The target was the mannitol-specific phosphotransferase enzyme IIA component from Bacillota: MSEILKKENIYLNCELEDKEAVIRRIGEIFVKDGYATDQYTRAMLEKEKVFNTAIGSSLAIPHGIESMKDQVLQSGIVVMTFPQGLPWGEQEIVKLVVGIAARGDEHIDILSNIATHCASEEETEKIIRSSRDEIYEFFAGV

The starting binder was a nanobody, numbered here sequentially rather than by an antibody scheme: EVQLVESGGGVVQPGGSLRLSCVASRISFRLLRNAWYRQTPGNQRDWLATIDFDSKTSYADSVKGRFTVSRDNAKNTVYLQMNSLRPEDTALYYCRDRINEYWGQGTLVTVSS

Structure prediction before any mutation:
């Protein structure tokens, strides 16, 4: 099984300015690393139109709309931190973005691991202040 | 696949109360951000309430002050407490997460004398 998180796909202290830029960058990484086709960026943008993927705890989990899940080639995630906050739609500010490309039921394990580590604002703040190696240890072994 | 299963519906008199429950069909599926909806025959599903992963809540104006959404993380269950029920609250009630785009069967609430 391919590694779901590579250390180079943990991006600390990102300076991207809006949700669309972040999602497009995540999509490019998914293509580069073979997790998804070049159509997956649109899948993620379409999902955001159905509902905002901010879920609380200053965390967003952009992922593709179900009708385009065949654009995922292997399961993988990308982690980006935004310590100063990033607008995620009109009413949400996030500091941690975990982009998800998942096949079948593999999303269940990925989401469970996220839930273990990011259940509150305080836990998310701890993640944001962590090193790349520490973040890798938190999320890689799903 | 994972389904959300609604329960707790029934028949109640106006002014009464009910508590609805929402659980995932697979115990390992973590409920993160969930919302309650309701539907009457021939109409679209109406959003009622949302609870975020950090337990912050929001409500539609039609139910604010009467309905309370909550979550018990130990039981991986989301609840909708419905108080001061009215005949117009009669509907099929659904819960939904941010991941699963499919609707469950719902649970029927009937408010009548």
């Amino acid at each position: 099984m391919s590694e779901i998180l590579k250390k180079e796909n943990i991006y600390l202290n990102c300076e991207l300015e809006d949700k669309e830029a972040v999602i497009r960058r995540i999509g490019e990484i998914f293509v580069k690393d073979g997790y998804a086709t070049d159509q997956y960026t649109r899948a993620m943008l379409e999902k955001e139109k159905v509902f905002n993927t901010a879920i609380g705890s200053s965390l967003a989990i952009p992922h593709g709309i179900e009708s385009m899940k065949d654009q995922v080639l292997q399961s993988g995630i990308v982690v980006m931190t935004f310590p100063q906050g990033l607008p995620w739609g009109e009413q949400e500010i996030v500091k941690l973005v975990v982009g998800i490309a998942a096949r079948g039921d593999e999303h269940i394990d990925i989401l469970s691991n996220i839930a273990t580590h990011c259940a509150s604002e305080e836990e998310t703040e701890k993640i944001i202040r962590s090193s790349r190696d520490e973040i890798y240890e938190f999320f890689a072994g799903v | 696949e994972v389904q959300l299963v609604e329960s707790g519906g029934g028949v109640v008199q106006p002014g009464g109360s009910l508590r609805l429950s929402c659980v995932a069909s697979r115990i390992s599926f973590r409920l993160l951000r969930n919302a309650w909806y309701r539907q009457t025959p021939g109409n679209q599903r109406d959003w009622l309430a949302t609870i975020d992963f950090d337990s912050k809540t929001s409500y539609a104006d039609s139910v604010k002050g009467r309905f309370t959404v909550s979550r018990d993380n130990a039981k991986n269950t989301v609840y909708l407490q419905m108080n001061s029920l009215r005949p117009e609250d009669t509907a099929l009630y659904y819960c939904r997460d941010r991941i699963n785009e499919y609707w469950g069967q719902g649970t029927l609430v009937t408010v009548s004398s």

The site combined target helices, bearing Lys47, His107, Ile108, Leu111 and Ala115, with loops bearing Phe51, Ile55, Ser57, His63 and Glu92. All structures and binding effects were computed, not measured, and may be mistaken. Mutations always refer to the binder and were made on the best design so far, called the template.

The first trial, F29L/R30N/F53S, altered CDR1 and CDR2. Binder Phe29 had rested on target Ile108 and Arg30 had grazed Ala115, while Phe53 lay against Ile55, Ala115, Cys118 and Ala119, its backbone hydrogen-bonded to that of Ile55. These mutations probably left the binder holding the target less tightly. No reliable pose emerged, so the cost of removing the aromatic rings could only be suspected.

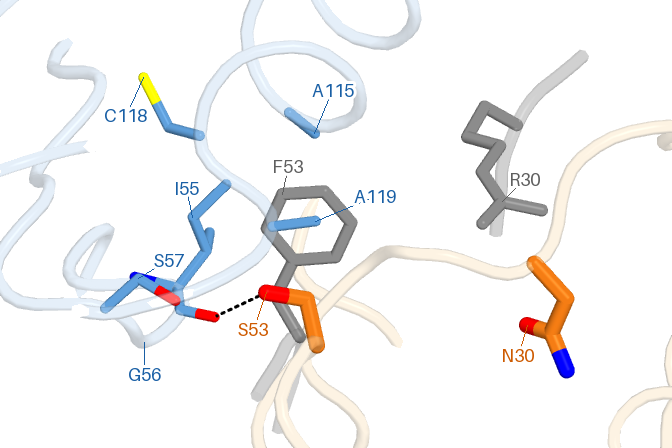
F53S and R30N near target Ile55, Ala115, Cys118 and Ala119, with old side chains gray, new ones orange and target residues blue. Here and below, any dashes link polar atoms that lie close in one sampled model; the description keeps to bonds found in a majority of the models.

F29L/N100A again replaced the ring on target Ile108, along with a CDR3 asparagine that had no steady partner. Evaluation predicted a looser binder than the template. The pose was again uncertain, and the shared F29L was a plausible but unproven cause.

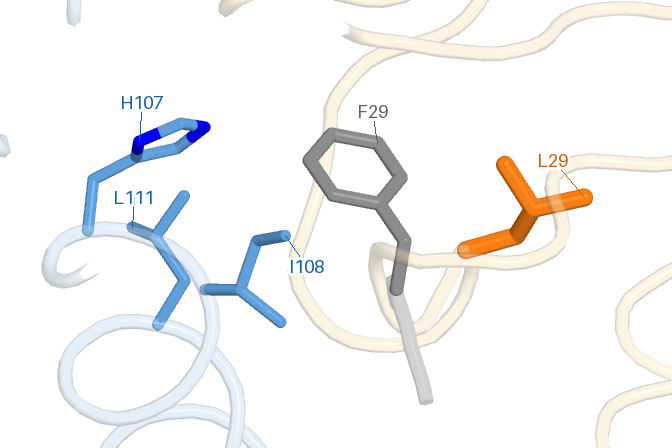
F29L, laid onto the earlier design's pose, near target His107, Ile108 and Leu111.

R33K/R98E changed CDR1 Arg33, which touched target Ile55, hydrogen-bonded to the Ala54 backbone and paired with Glu92, and CDR3 Arg98, which lay on Phe51 and Ile55. The predicted binding outlook was strongly positive, and this became the template. Lys33 gave up the salt bridge but contacted target Phe51 and Ile55 and bonded to the backbones of Asn52 and Ala54. Glu98 stayed on Phe51, its backbone now bonded to target Lys47. Slimmer side chains may have let the loops seat better, though neither mutation could be credited alone.

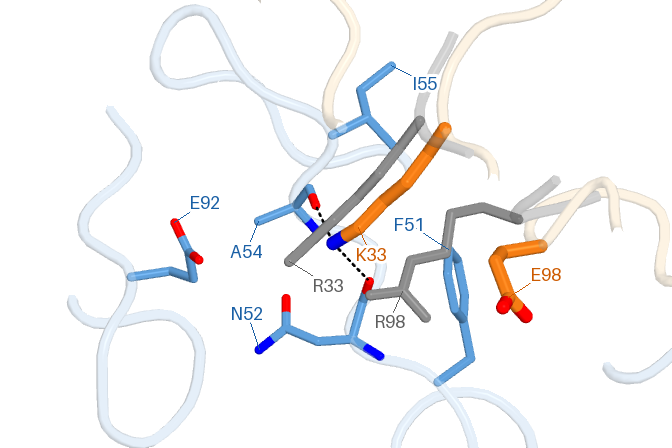
R33K and R98E near target Phe51, Asn52, Ala54, Ile55 and Glu92.

N100L replaced a CDR3 residue that now brushed target Glu66, His107 and Leu111. Following this mutation, the target was expected to be bound far worse. Leu100 settled against His107 and Leu111, but binder Tyr102 lost its hydrogen bond to His107 and binder Lys56 its salt bridge with Glu92. The added nonpolar contact apparently disturbed a partly polar neighbourhood.

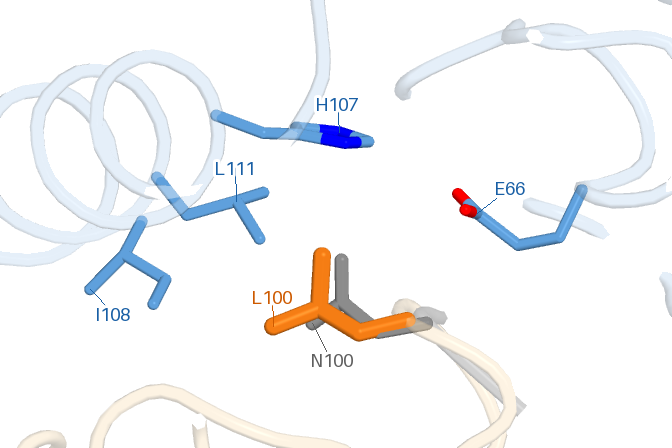
N100L near target Glu66, His107 and Leu111.

F29W/K33I/F53L altered Phe29, by then only skimming target His107 and Ile108, Lys33 with its bonds to the target backbone, and Phe53 on Ala115, Cys118 and Ala119. The mutations probably weakened binding greatly. Trp29 reached Ile108, but Ile33 kept only nonpolar contacts, and Leu53 held Ile55 while leaving the ring's former patch. Either loss could have accounted for the result.

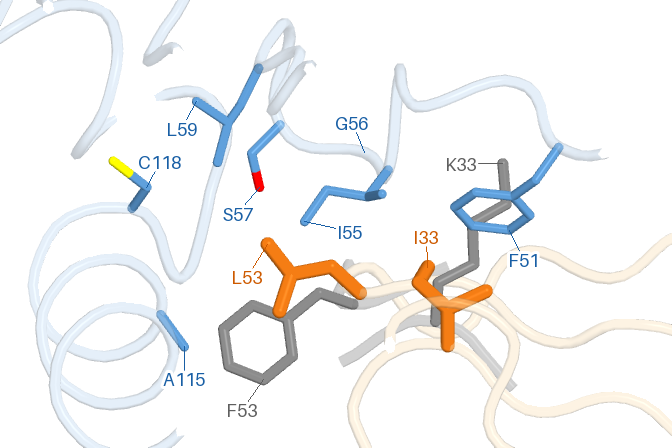
F53L and K33I near target Phe51, Ile55, Ala115 and Cys118.

K56R exchanged the CDR2 lysine paired with target Glu92. The resulting binder was predicted to be about as tight as the template, which was retained. Arginine formed the same salt bridge, consistent with an even exchange of positive side chains.

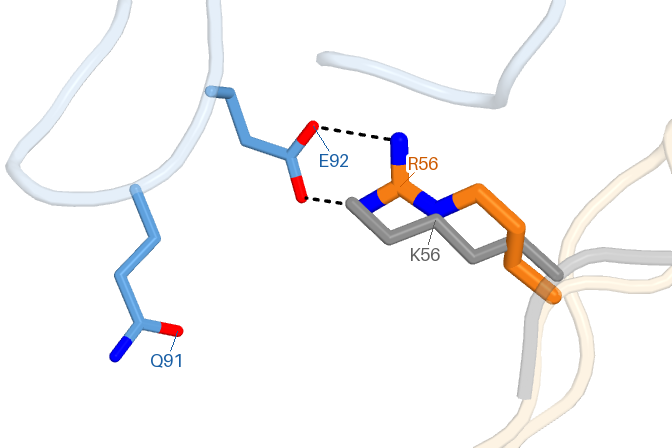
K56R near target Gln91 and Glu92.

F29Y/D54S/K56R combined that exchange with mutations of Phe29, loosely against target His107 and Ile108, and of CDR2 Asp54, which touched Gly56 and bonded to the Ser57 backbone. The computed binding outlook was positive, and all three mutations were carried forward. Tyr29 lay on target Ile108 and Leu111, Ser54 added a hydrogen bond to the Ser57 side chain, and Arg56 still paired with Glu92. Since K56R alone had been neutral, the gain probably came from one or both of the others.

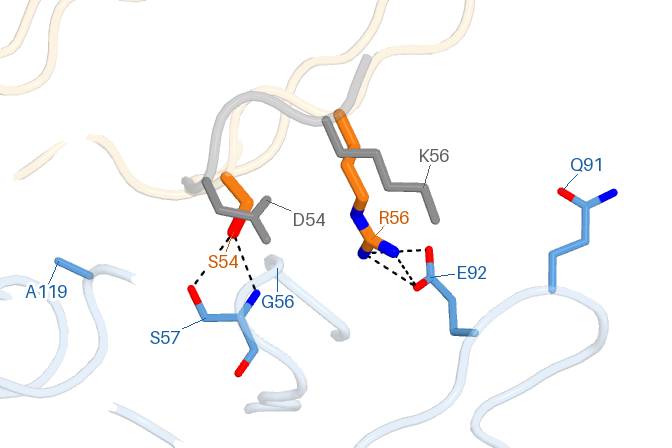
D54S and K56R near target Gly56, Ser57 and Glu92.

S28D/K33T/I99M changed CDR1 Ser28, marginally near target Ile108 and Ser112, Lys33 on the Phe51–Ile55 loop, and CDR3 Ile99, which lay against Ile61, His63 and Leu111 with its backbone bonded to Lys47 and His63. Afterwards, much poorer binding was predicted. Asp28 stayed peripheral, Thr33 touched only target Phe51, and Met99 traded Leu111 for Phe51. Neighbouring CDR1 contacts also lapsed, suggesting that the loop had been unseated.

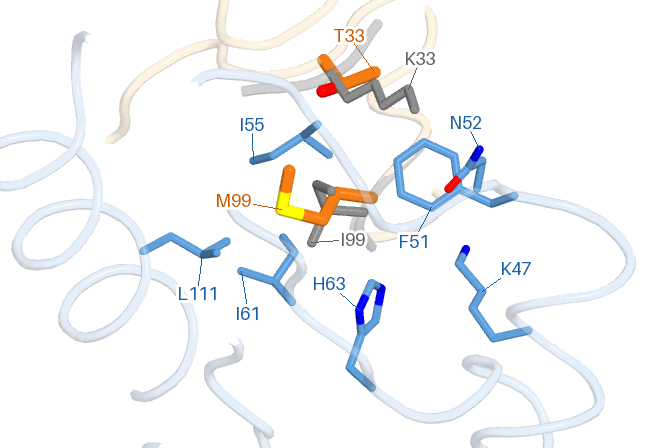
I99M and K33T near target Phe51, Asn52, Ile55, Ile61, His63 and Leu111.

E98L replaced the glutamate lying on target Phe51, whose backbone bonded to Lys47. It probably tightened binding, and the variant became the template. Leu98 kept both interactions, while binder Arg96 and Glu101 joined it on Phe51 and Lys33 withdrew from that ring. A nonpolar side chain presumably suited the aromatic surface better than a carboxylate, which is costly to strip of water.

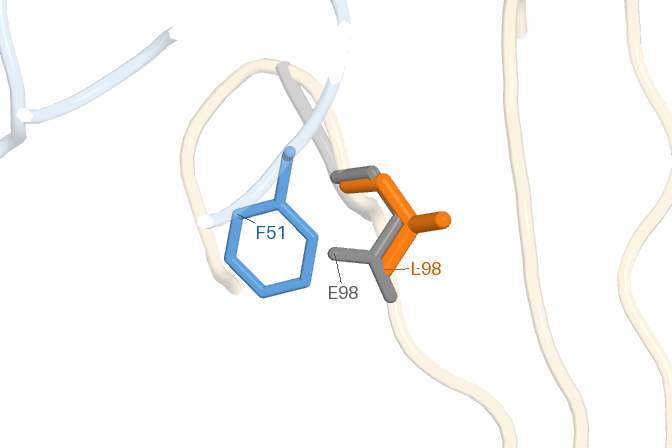
E98L beside target Phe51.

R26S/Y29L removed CDR1 Arg26, salt-bridged to target Asp105, and the ring covering Ile108 and Leu111. The variant was modelled as a far looser binder. Ser26 found no lasting partner and Leu29 scarcely reached Ile108. The hold on this helix seemed to have weakened at both positions, in unknown proportions.

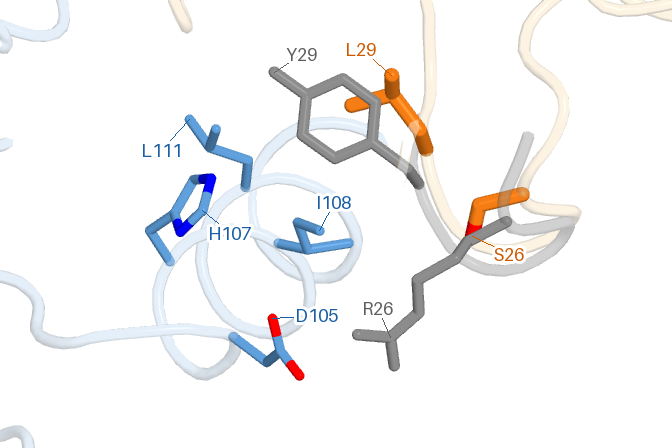
Y29L and R26S near target Asp105, Ile108 and Leu111.

L32F/I99T enlarged CDR1 Leu32, seated among target Ile55, Leu111 and Ala115, and shrank Ile99, set against Ile61, His63 and Leu111. The predicted outlook for binding was strongly negative. The complex could not be placed with confidence, so crowding by Phe32 and lost nonpolar contact at Thr99 remained conjectures.

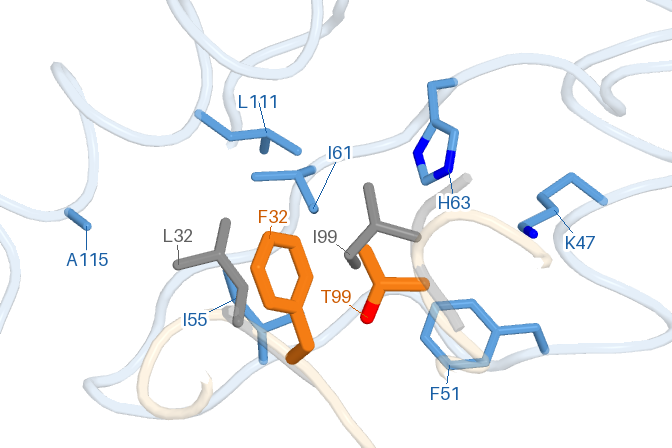
I99T and L32F near target Ile55, Ile61, His63, Leu111 and Ala115.

R56F removed the positive charge paired with target Glu92. The target was expected to be bound about as well as before, and the template stood. Phe56 made no persistent contact, which implied that the salt bridge had contributed little.

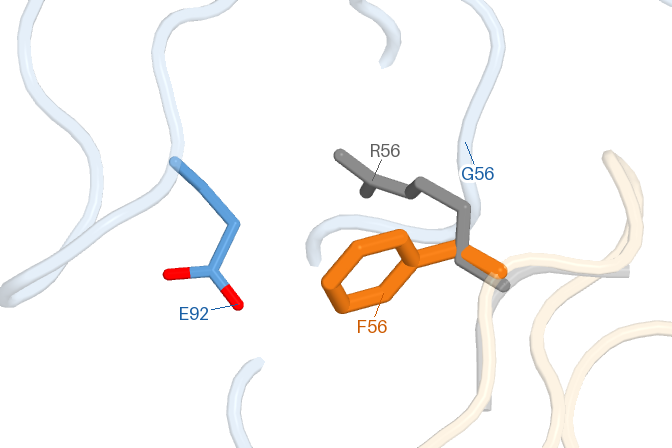
R56F near target Gly56 and Glu92.

L98R restored the original arginine in place of the leucine on target Phe51. This probably left binding weaker. Arg98 kept that contact and the backbone bond to target Lys47, but binder Ile99 no longer lay against His63. With both glutamate and arginine faring worse than leucine, the position appeared to disfavour charge of either sign.

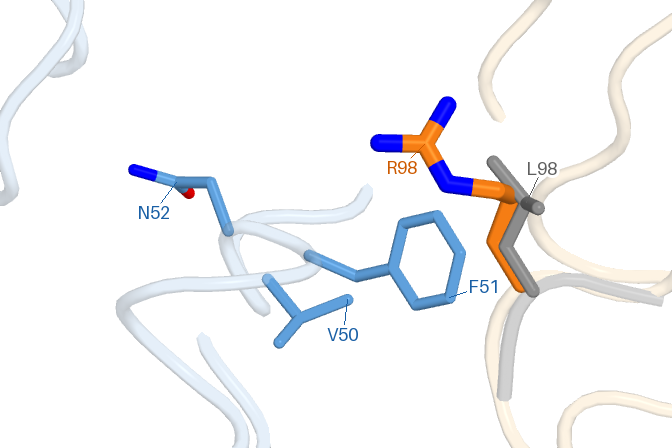
L98R near target Val50, Phe51 and Asn52.

S54A/R96Q/N100P altered Ser54, hydrogen-bonded to target Ser57, CDR3 Arg96 on Phe51, and Asn100, by now hydrogen-bonded to His107. A far looser binder was predicted. Gln96 stayed on Phe51, but Ala54 lost the bonds to Ser57 and Pro100 left His107 for Glu66. Binder Ile99 also lost its backbone bonds to target Lys47 and His63, perhaps because the adjacent proline distorted CDR3.

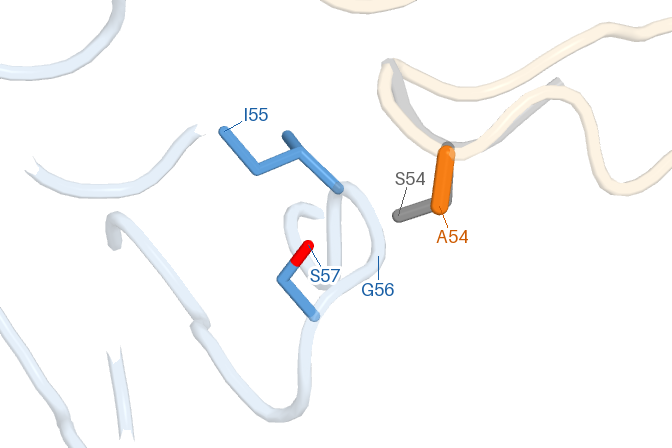
S54A near target Ile55, Gly56 and Ser57.

R30M/S54T/E101Y changed Arg30, lying on target Ser112 and Ala115, Ser54 beside Gly56 and Ser57, and CDR3 Glu101, which paired with Lys47, touched Phe51 and bonded to the Glu66 backbone. The computed binding outlook was markedly negative. No dependable pose was obtained, so loss of the Lys47 salt bridge was only one candidate explanation.

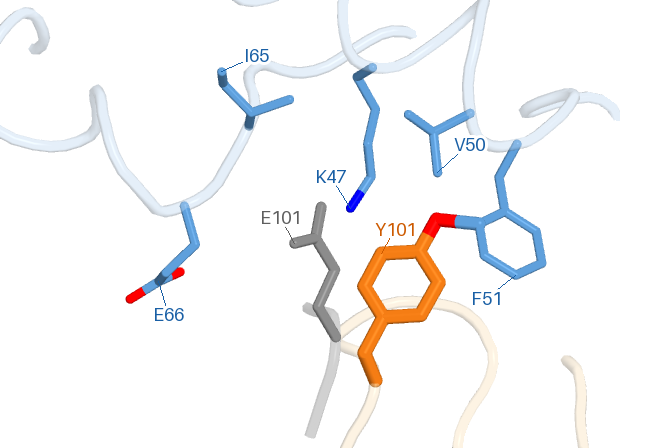
E101Y near target Lys47, Phe51, Ile65 and Glu66.

K33W/F53Y enlarged Lys33, bonded to the backbones of target Asn52 and Ala54, and Phe53, resting on Ala115 and Ala119. Following these mutations, the target was expected to be bound far worse. Trp33 spread over target Phe51, Asn52, Thr53 and Ile55 without those hydrogen bonds, and Tyr53 lost Ala119. Broader contact apparently could not replace the lysine's bonds, although the tyrosine may have shared the blame.

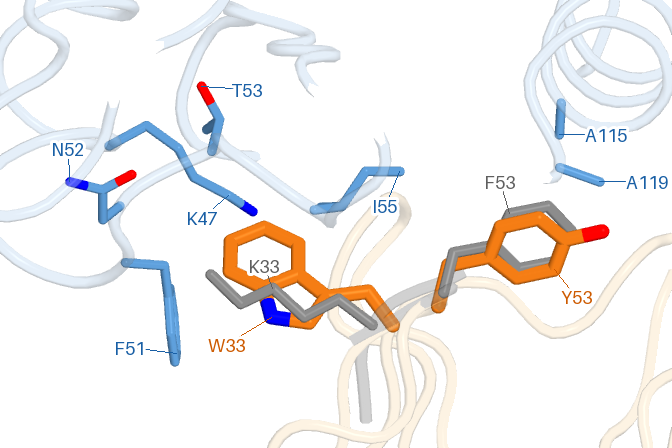
K33W and F53Y near target Phe51, Asn52, Ile55, Ala115 and Ala119.

The best design overall carried F29Y/R33K/D54S/K56R/R98L, had a confidently modelled interface, and was predicted to bind far better than the starting nanobody: EVQLVESGGGVVQPGGSLRLSCVASRISYRLLKNAWYRQTPGNQRDWLATIDFSSRTSYADSVKGRFTVSRDNAKNTVYLQMNSLRPEDTALYYCRDLINEYWGQGTLVTVSS

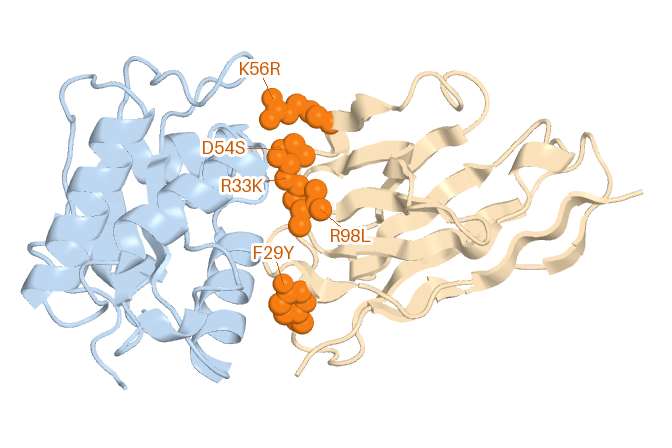
The whole final complex, with the target pale blue, the binder pale orange and side chains differing from the start as orange spheres.

The predictions favoured a nonpolar centre held by well-placed polar groups. The clearest preferences, from single mutations, were for binder Leu98 over a charged residue against target Phe51, and for Asn100 over leucine beside His107. Position 56 tolerated lysine, arginine and phenylalanine alike.

Combined mutations gave less certain support to the rest. On the nonpolar side, they favoured a ring such as Tyr29 over target Ile108 and Leu111, Phe53 on Ala115 and Ala119, and the branched Leu32 and Ile99 around Leu111. On the polar side, they favoured Lys33 bonding to the target's Asn52 and Ala54 backbones, a small hydroxyl-bearing Ser54 at Ser57, and Arg26 and Glu101 opposite Asp105 and Lys47. The predictions argued against leucine at binder position 29, proline at 100, replacing Phe53, and trading the hydrogen bonds of Lys33 for nonpolar bulk.